# An antibody against the helices of a DUF309 protein

A glutamate juts from a helix of the DUF309 domain-containing protein of Prochlorococcus, the target here. It shares its binding site with other acids, aromatic rings and a stretch of hydrophobic side chains. The binder is an antibody Fv, the paired variable domains of a heavy and a light chain. Every structure and binding outcome here is a computational prediction, and none comes from an assay.

Target sequence: MIDINTEHIFSKDKRFDDAISLFNSQDWYSAHDLLEELWHESNGMERVTLQGILQIAVAQLHLTRGNHKGATILYGEGLGRLKRLGLPDFDLDINRLCIIVESRLRLLQSEDNPDKVSIPVIYRKSHKDSSKTDLSL

Starting design: VH: EVQLVQSGAEVKKPGSSVKVSCKASGGSLNDDAISWVRQAPGQGLEWMGGIDSLWLMLNYAQKFQGRVTITADESTSTAYMELSSLRSEDTAVYYCARFFAFYHPDVSSWGQGTLVTVSS VL: NFMLTQPHSVSESPGKTVTISCTRSSGDFSKFYVYWYQQRPGSAPTTVIYRYNKRPSGVPDRFSGSIDSSSNSASLTISGLKTEDEADYYCQSSDKYEEIYVFGGGTKLTVL

Folding the sequences together gives this model.
Amino acid sequence: MIDINTEHIFSKDKRFDDAISLFNSQDWYSAHDLLEELWHESNGMERVTLQGILQIAVAQLHLTRGNHKGATILYGEGLGRLKRLGLPDFDLDINRLCIIVESRLRLLQSEDNPDKVSIPVIYRKSHKDSSKTDLSL
Amino acid sequence: EVQLVQSGAEVKKPGSSVKVSCKASGGSLNDDAISWVRQAPGQGLEWMGGIDSLWLMLNYAQKFQGRVTITADESTSTAYMELSSLRSEDTAVYYCARFFAFYHPDVSSWGQGTLVTVSS
Amino acid sequence: NFMLTQPHSVSESPGKTVTISCTRSSGDFSKFYVYWYQQRPGSAPTTVIYRYNKRPSGVPDRFSGSIDSSSNSASLTISGLKTEDEADYYCQSSDKYEEIYVFGGGTKLTVL
């Protein structure tokens, strides 16, 4: 990783796929580590989306360490980034992630247990849908 | 070029506190965590703790837990390390460092060091 | 917690290759990042290797880092040794979530 001035297509980077897999297996630290590497190489709108996902992963790490205040801040900042219009989504269902995180954030803000809502999972967009050819209009 | 520039040398009495500053000249603290490392005369490097203000991570070495306070002021791009209840064995050069400044090849990873002398 | 052990000193002639070892008291080194720092007399340390084997910009490629999985040790290798390489060298590693860092005791490299 020596050419940090070259913009990359991160949705095709193996490190990105590995990071999403780590996130979904609740290995928050390892997911953050890979995403932070990609984030350092990024710029523009891609950097905003990566930072938003990063902040959600780090918020989960803070929750495993009992730091609800840190998690609340990072959830809020991450949601604010991920809800911006016109951002690249890297073929991820960002809206679905935001719905889950928003529900967990409301619980944290009420000083309630966020685990009353499911642990965040990042889904790919409907690329698994075999009816993709059926939607040709 | 972005550099870490530390505050000047200090002479302190036992039982007092010292606060060393570390400013990111020409840059931001947001890109990497800042760690604090000390080196007593003739001795090796000893990690004290670190702060990542971007990810809200703050960790202290167990040896210094309760005596060290690490903070950052993002508006001035400055990190601080405060060591309380000073003893003569706290006499050392104190460094700030970016262990993760790997993507900015012209950025210094270590400050110049701040000598703190604790003497009666 | 864990400790990192380095030889106190190593020496070698200009043009030759030297390897400085770093032994971790517990844990599989393949699971914990390793960093290497150079400190010349009277100067602040500088990073020569980060995350096992990566070099910061400006560090010559004759500096390399490795993990030996059979012996579970880390090494800094300096090939084509130059007199300006005479310095103290420190390894550093972390615990499982990079919550803490520990330095090795340092190795004085003498270039004869």

Residues are numbered sequentially along each chain, without an antibody numbering scheme, which makes that glutamate target E36. At the start, heavy-chain W55 in the CDR-H2 loop hydrogen-bonds to it, while the light-chain CDR-L3 loop meets target Y29 and R65. Each mutant is made from the running best and compared with it.

## CDR-H2 and the light-chain loops

Is the mutant with heavy-chain D31->S + M57->L and light-chain S94->G + E99->F predicted to bind worse than the starting design? Yes, far worse.

Beforehand, heavy-chain M57 rests against target H32 and V58, and light-chain E99 forms a salt bridge with target R65. Heavy-chain D31 only grazes the target, and light-chain S94 makes no lasting contact. The mutant cannot be placed reliably, so its contacts are unknown. Removing the acid opposite R65 may be costly, but no single mutation can be blamed.

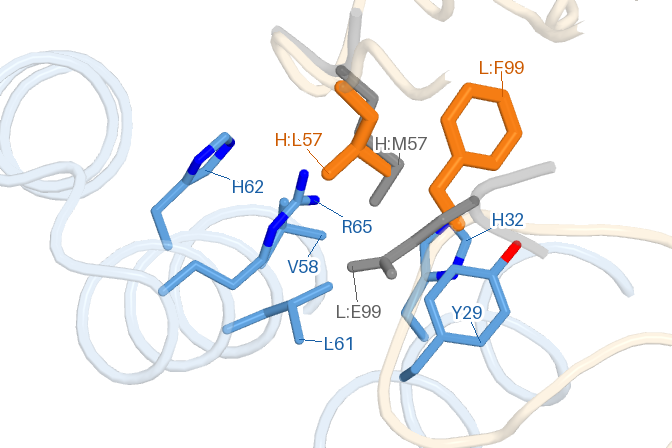
Heavy-chain M57->L and light-chain E99->F are shown with old side chains in gray, new ones in orange, and target Y29, H32, V58, L61, H62 and R65 in blue. Dashes in these pictures mark polar contacts in a single prediction; a bond that most other predictions lack is treated as absent in the text.

What's the predicted binding verdict on heavy-chain L56->F? Unfavorable: much weaker binding.

The leucine nestles against target G70, I73 and L74, and a backbone hydrogen bond links it to target H62. With phenylalanine, no dependable bound arrangement emerges. Both side chains are hydrophobic, so the likely problem is shape: a large, rigid ring may not fit where leucine does.

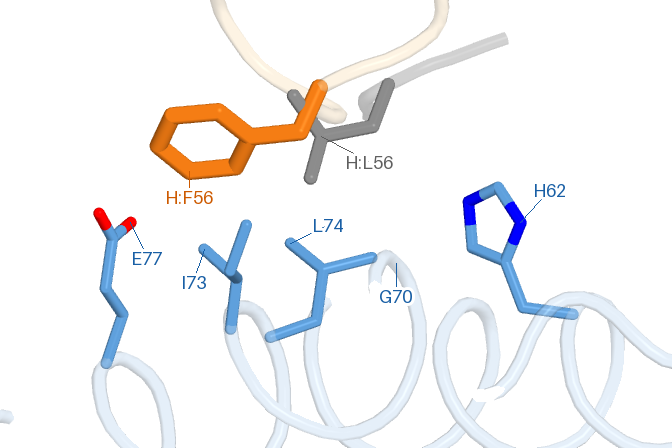
Heavy-chain L56->F is shown with target H62, G70, I73, L74 and E77.

Does light-chain R51->Y hurt predicted binding? Yes, it hurts badly.

This CDR-L2 arginine only brushes target D33, yet the tyrosine mutant has no trustworthy placement. So faint a contact does not explain so large a drop. Charges attract without touching, however, and the arginine may help hold the antibody against the target's acids.

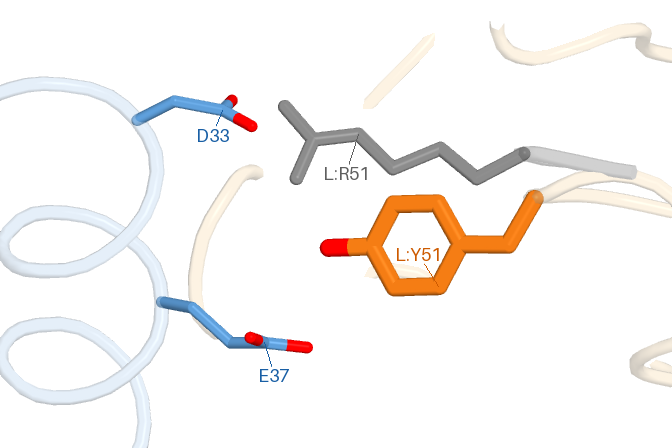
Light-chain R51->Y is shown with target D33 and E37, with the mutant laid onto the earlier design's pose.

Is modelled binding worse or better with heavy-chain L56->V? Worse.

Valine keeps the backbone hydrogen bond to target H62 and still meets G70, I73 and L74, but neighbouring heavy-chain M57 loses contact with target V58. Valine is shorter and branches closer to the backbone, so it may shift how the loop sits. With a larger and a smaller residue both faring worse, this patch seems particular about fit.

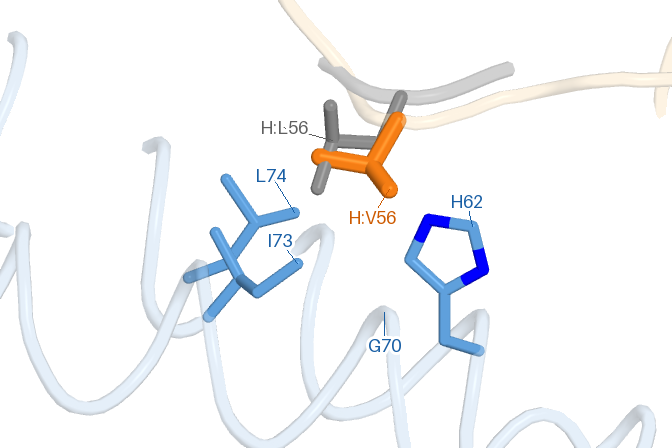
Heavy-chain L56->V is shown with target H62, G70, I73 and L74.

Does heavy-chain D52->K improve predicted binding? Yes.

The aspartate holds a negative charge close to target E36, itself negative. Lysine forms a salt bridge with E36 and adds a hydrogen bond to target H32. Turning a repulsion into an attraction is the probable source of the gain, and this mutant becomes the running best.

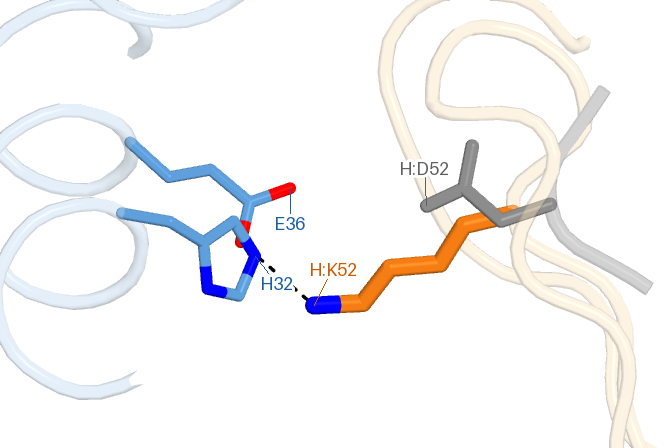
Heavy-chain D52->K is shown with target H32 and E36.

## Around the acidic helix

Is the mutant with heavy-chain K52->Y + H104->Q and light-chain R51->N + Y97->L expected to bind worse than the running best? Yes, by a wide margin.

Heavy-chain Y52 hydrogen-bonds to target E36 but gives up the salt bridge and the bond to H32. Light-chain R51, which by now pairs with target D33 and E37, becomes an asparagine with no stable contact. Light-chain L97 still touches target Y29, without the earlier backbone hydrogen bond, while heavy-chain Q104 gains a hydrogen bond to target H40. The mutations are not separated, but neutral hydrogen bonds look like poor substitutes for salt bridges here.

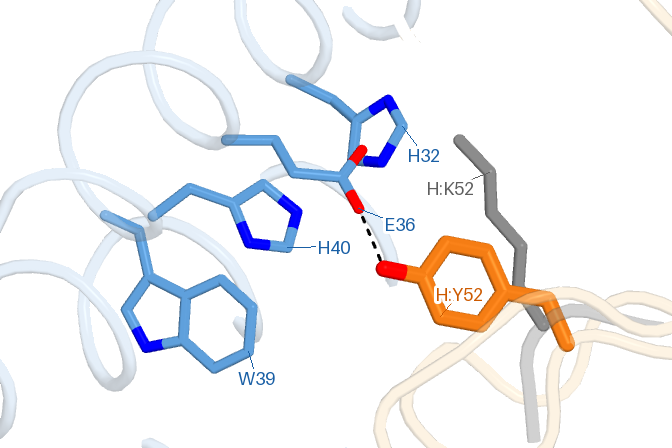
Heavy-chain K52->Y is shown with target H32, E36, W39 and H40.

What's the computed verdict on light-chain K54->N? Indifferent: no real change in binding.

Neither side chain at this CDR-L2 position engages the target consistently, which suggests that a positive charge matters little without a partner. The running best keeps its lysine.

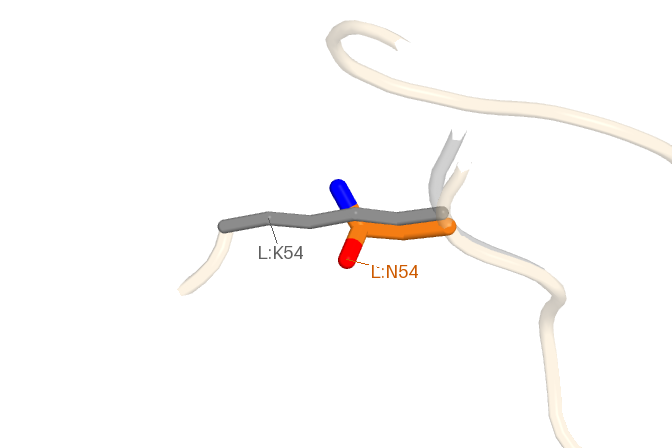
Light-chain K54->N is shown with the old binder laid onto the new pose and no target residue near enough to draw.

Does heavy-chain A101->R + H104->R hurt predicted binding? No, it helps.

In CDR-H3, A101 has no regular partner, whereas the long, positive R101 forms salt bridges with target D33 and E36. Position 104 only skims target H40 as either histidine or arginine. The loop's packing also changes: heavy-chain F102 settles onto target E36, E37 and H40, while heavy-chain Y103 leaves H40. The contacts point toward R101, though neither mutation is tested alone. Both pass into the new running best.

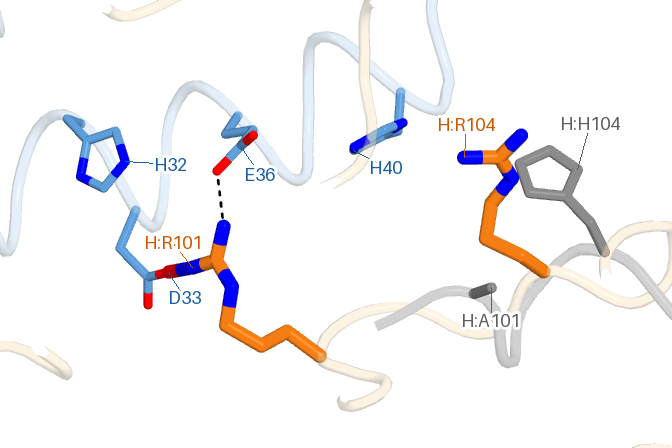
Heavy-chain A101->R + H104->R is shown with target H32, D33, E36 and H40, with the old binder laid onto the new pose.

Is binding expected to be worse or better with heavy-chain F102->Y? Neither; it is about the same.

The ring still lies against target E37 and H40, and a hydrogen bond to E36 replaces the packing there. The trade may be even because a hydroxyl must give up bonds to water to make one at an interface. F102 stays.

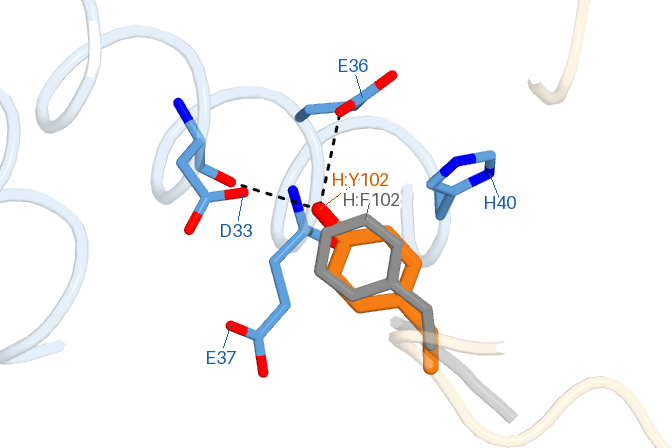
Heavy-chain F102->Y is shown with target D33, E36, E37 and H40.

Does heavy-chain D31->Q improve modelled binding? No, it's roughly neutral.

The CDR-H1 aspartate makes only glancing contact with target E36, W39, H40 and R47. Glutamine leans on target W39, and elsewhere light-chain E98 no longer sits close to the like charge of target D33. Those changes apparently count for little, and the mutation is not kept.

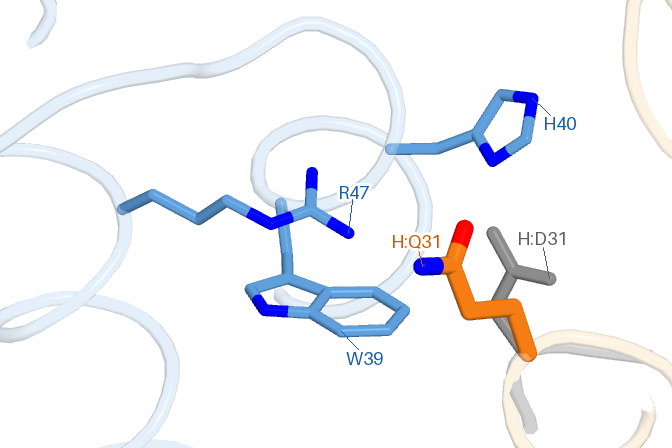
Heavy-chain D31->Q is shown with target W39, H40 and R47.

## CDR-L3 and the hydrophobic side chains of CDR-H2

Is the mutant with heavy-chain L54->F and light-chain Y33->T + R51->P + E98->F predicted to bind worse than the running best? Yes, worse.

Heavy-chain F54 keeps the leucine's contact with target W39 and also reaches Q51. In the light chain, P51 loses the salt bridge to target E37, T33 loses a faint contact with target D33, and F98 only grazes target Y29, to which E98 was hydrogen-bonded. Light-chain E99 gains contact with Y29, but heavy-chain F102 comes away from target E36 and H40. The losses plausibly outweigh the added packing, though their shares are unknown.

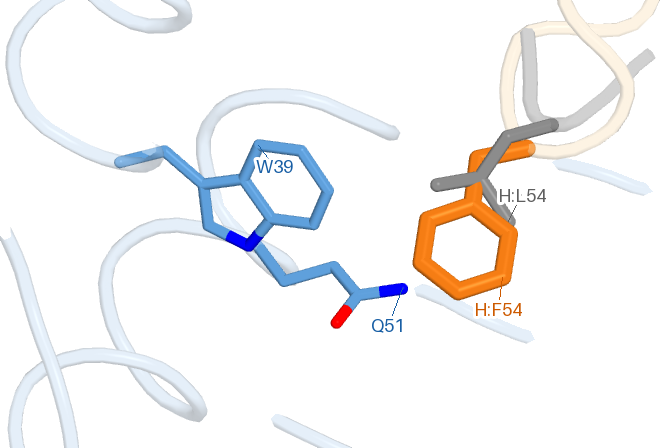
Heavy-chain L54->F is shown with target W39 and Q51.

What's the verdict on heavy-chain Y103->K + light-chain E98->A? Unfavorable: weaker predicted binding.

Heavy-chain Y103 has no persistent contact at this stage, and the lysine brings a positive charge near target R47. Light-chain A98 loses the hydrogen bond and most of the contact with target Y29. Heavy-chain R101 also loses its salt bridges to target D33 and E36. Any of these could contribute, and the first is a reminder that a largely acidic site can have positive spots.

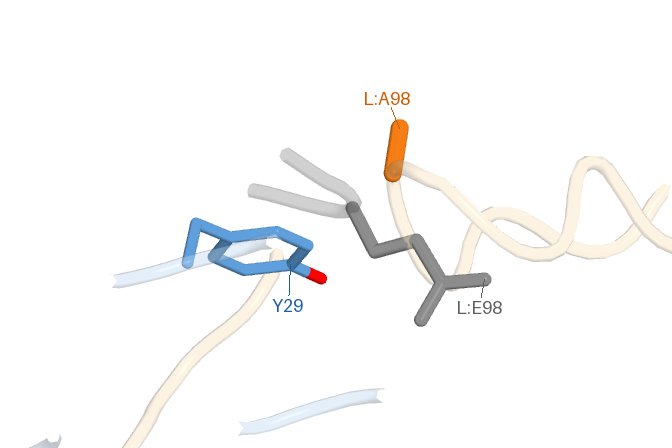
Light-chain E98->A is shown with target Y29.

Does heavy-chain M57->F with light-chain Y33->R + Y97->F + E99->D hurt computed binding? No, it helps.

Heavy-chain M57 touches target H32 and V58, whereas F57 lies across V58, L61 and H62, a largely nonpolar surface that should suit a ring. Light-chain R33, in CDR-L1, turns a marginal contact with target D33 into a salt bridge. Light-chain D99 preserves the bridge to target R65, and light-chain F97 stays against target Y29 without the backbone hydrogen bond.

Meanwhile, heavy-chain K52 loses its hydrogen bond to target H32, and light-chain E98 largely lets go of Y29. The new packing and charge pair presumably more than compensate. The credit belongs to the whole set, which is carried into the running best.

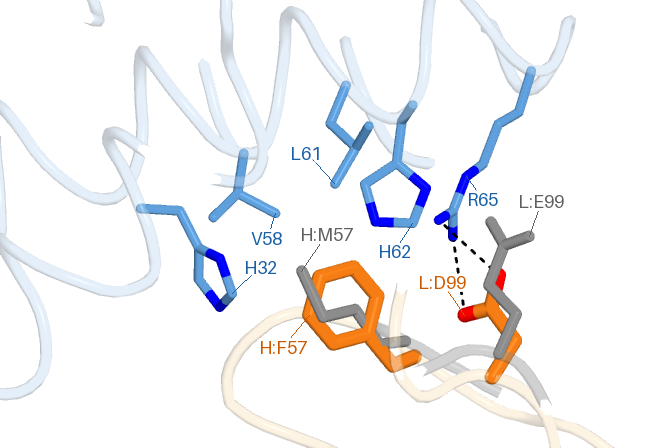
Heavy-chain M57->F and light-chain E99->D are shown with target H32, V58, L61, H62 and R65.

Is predicted binding worse or better with heavy-chain F57->Y? Worse.

Tyrosine keeps the contact with target H62 but loses V58 and L61. Its hydroxyl is the only difference, so the likely explanation is that this hydrophobic surface accommodates the extra polar group poorly and the ring shifts away.

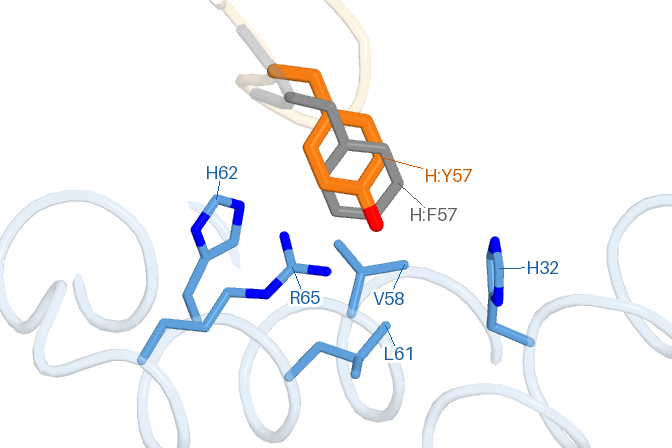
Heavy-chain F57->Y is shown with target H32, V58, L61, H62 and R65.

Does light-chain E98->A + D99->L improve predicted binding? No, it makes binding far worse.

A98 sits more closely against target Y29 than the glutamate does, but L99 merely touches target R65 where D99 forms a salt bridge. Heavy-chain F102 also loses its hold on target E36, E37 and H40, while heavy-chain Y103 picks up E37. Both mutants that remove the acid at light-chain 99 fare very badly, which implicates the salt bridge, although each carries other mutations.

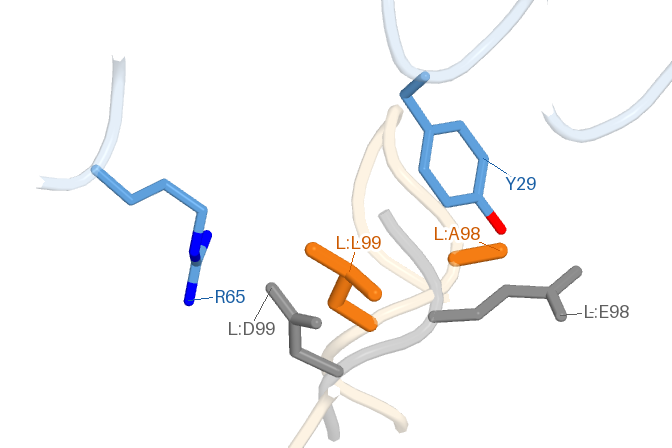
Light-chain E98->A + D99->L is shown with target Y29 and R65.

## The whole interface

The overall best design carries heavy-chain D52->K + M57->F + A101->R + H104->R and light-chain Y33->R + Y97->F + E99->D. It is predicted to bind far better than the starting design, and its interface is modelled with confidence.

Final design: VH: EVQLVQSGAEVKKPGSSVKVSCKASGGSLNDDAISWVRQAPGQGLEWMGGIKSLWLFLNYAQKFQGRVTITADESTSTAYMELSSLRSEDTAVYYCARFFRFYRPDVSSWGQGTLVTVSS VL: NFMLTQPHSVSESPGKTVTISCTRSSGDFSKFRVYWYQQRPGSAPTTVIYRYNKRPSGVPDRFSGSIDSSSNSASLTISGLKTEDEADYYCQSSDKFEDIYVFGGGTKLTVL

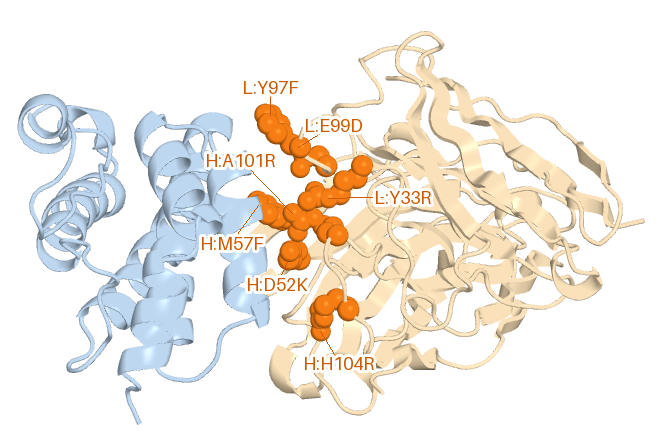
The final complex is shown with the target in pale blue, the binder in pale orange, and side chains that differ from the start as orange spheres.

The predictions favor charges placed directly opposite their partners. Heavy-chain K52 and R101 and light-chain R33 and R51 supply long, positive side chains to the target's acidic cluster of D33, E36 and E37. Target R65 appears to want an acid at light-chain 99, where either aspartate or glutamate forms the bridge.

They also favor well-fitted hydrophobic side chains: leucine at heavy-chain 56 against target G70, I73 and L74, and phenylalanine over tyrosine at heavy-chain 57 against target V58, L61 and H62. Either ring serves at heavy-chain 102. Heavy-chain L54 covers target W39, light-chain F97 covers target Y29, and heavy-chain W55, never mutated, spans target E36, L54, Q55 and V58.

The predictions argue against an acid at heavy-chain 52, a bulkier or shorter side chain at heavy-chain 56, and giving up the arginine at light-chain 51. More tentatively, since the evidence comes from combined mutations, they disfavor a positive charge near target R47 and a hydrophobic residue in place of the acid facing target R65.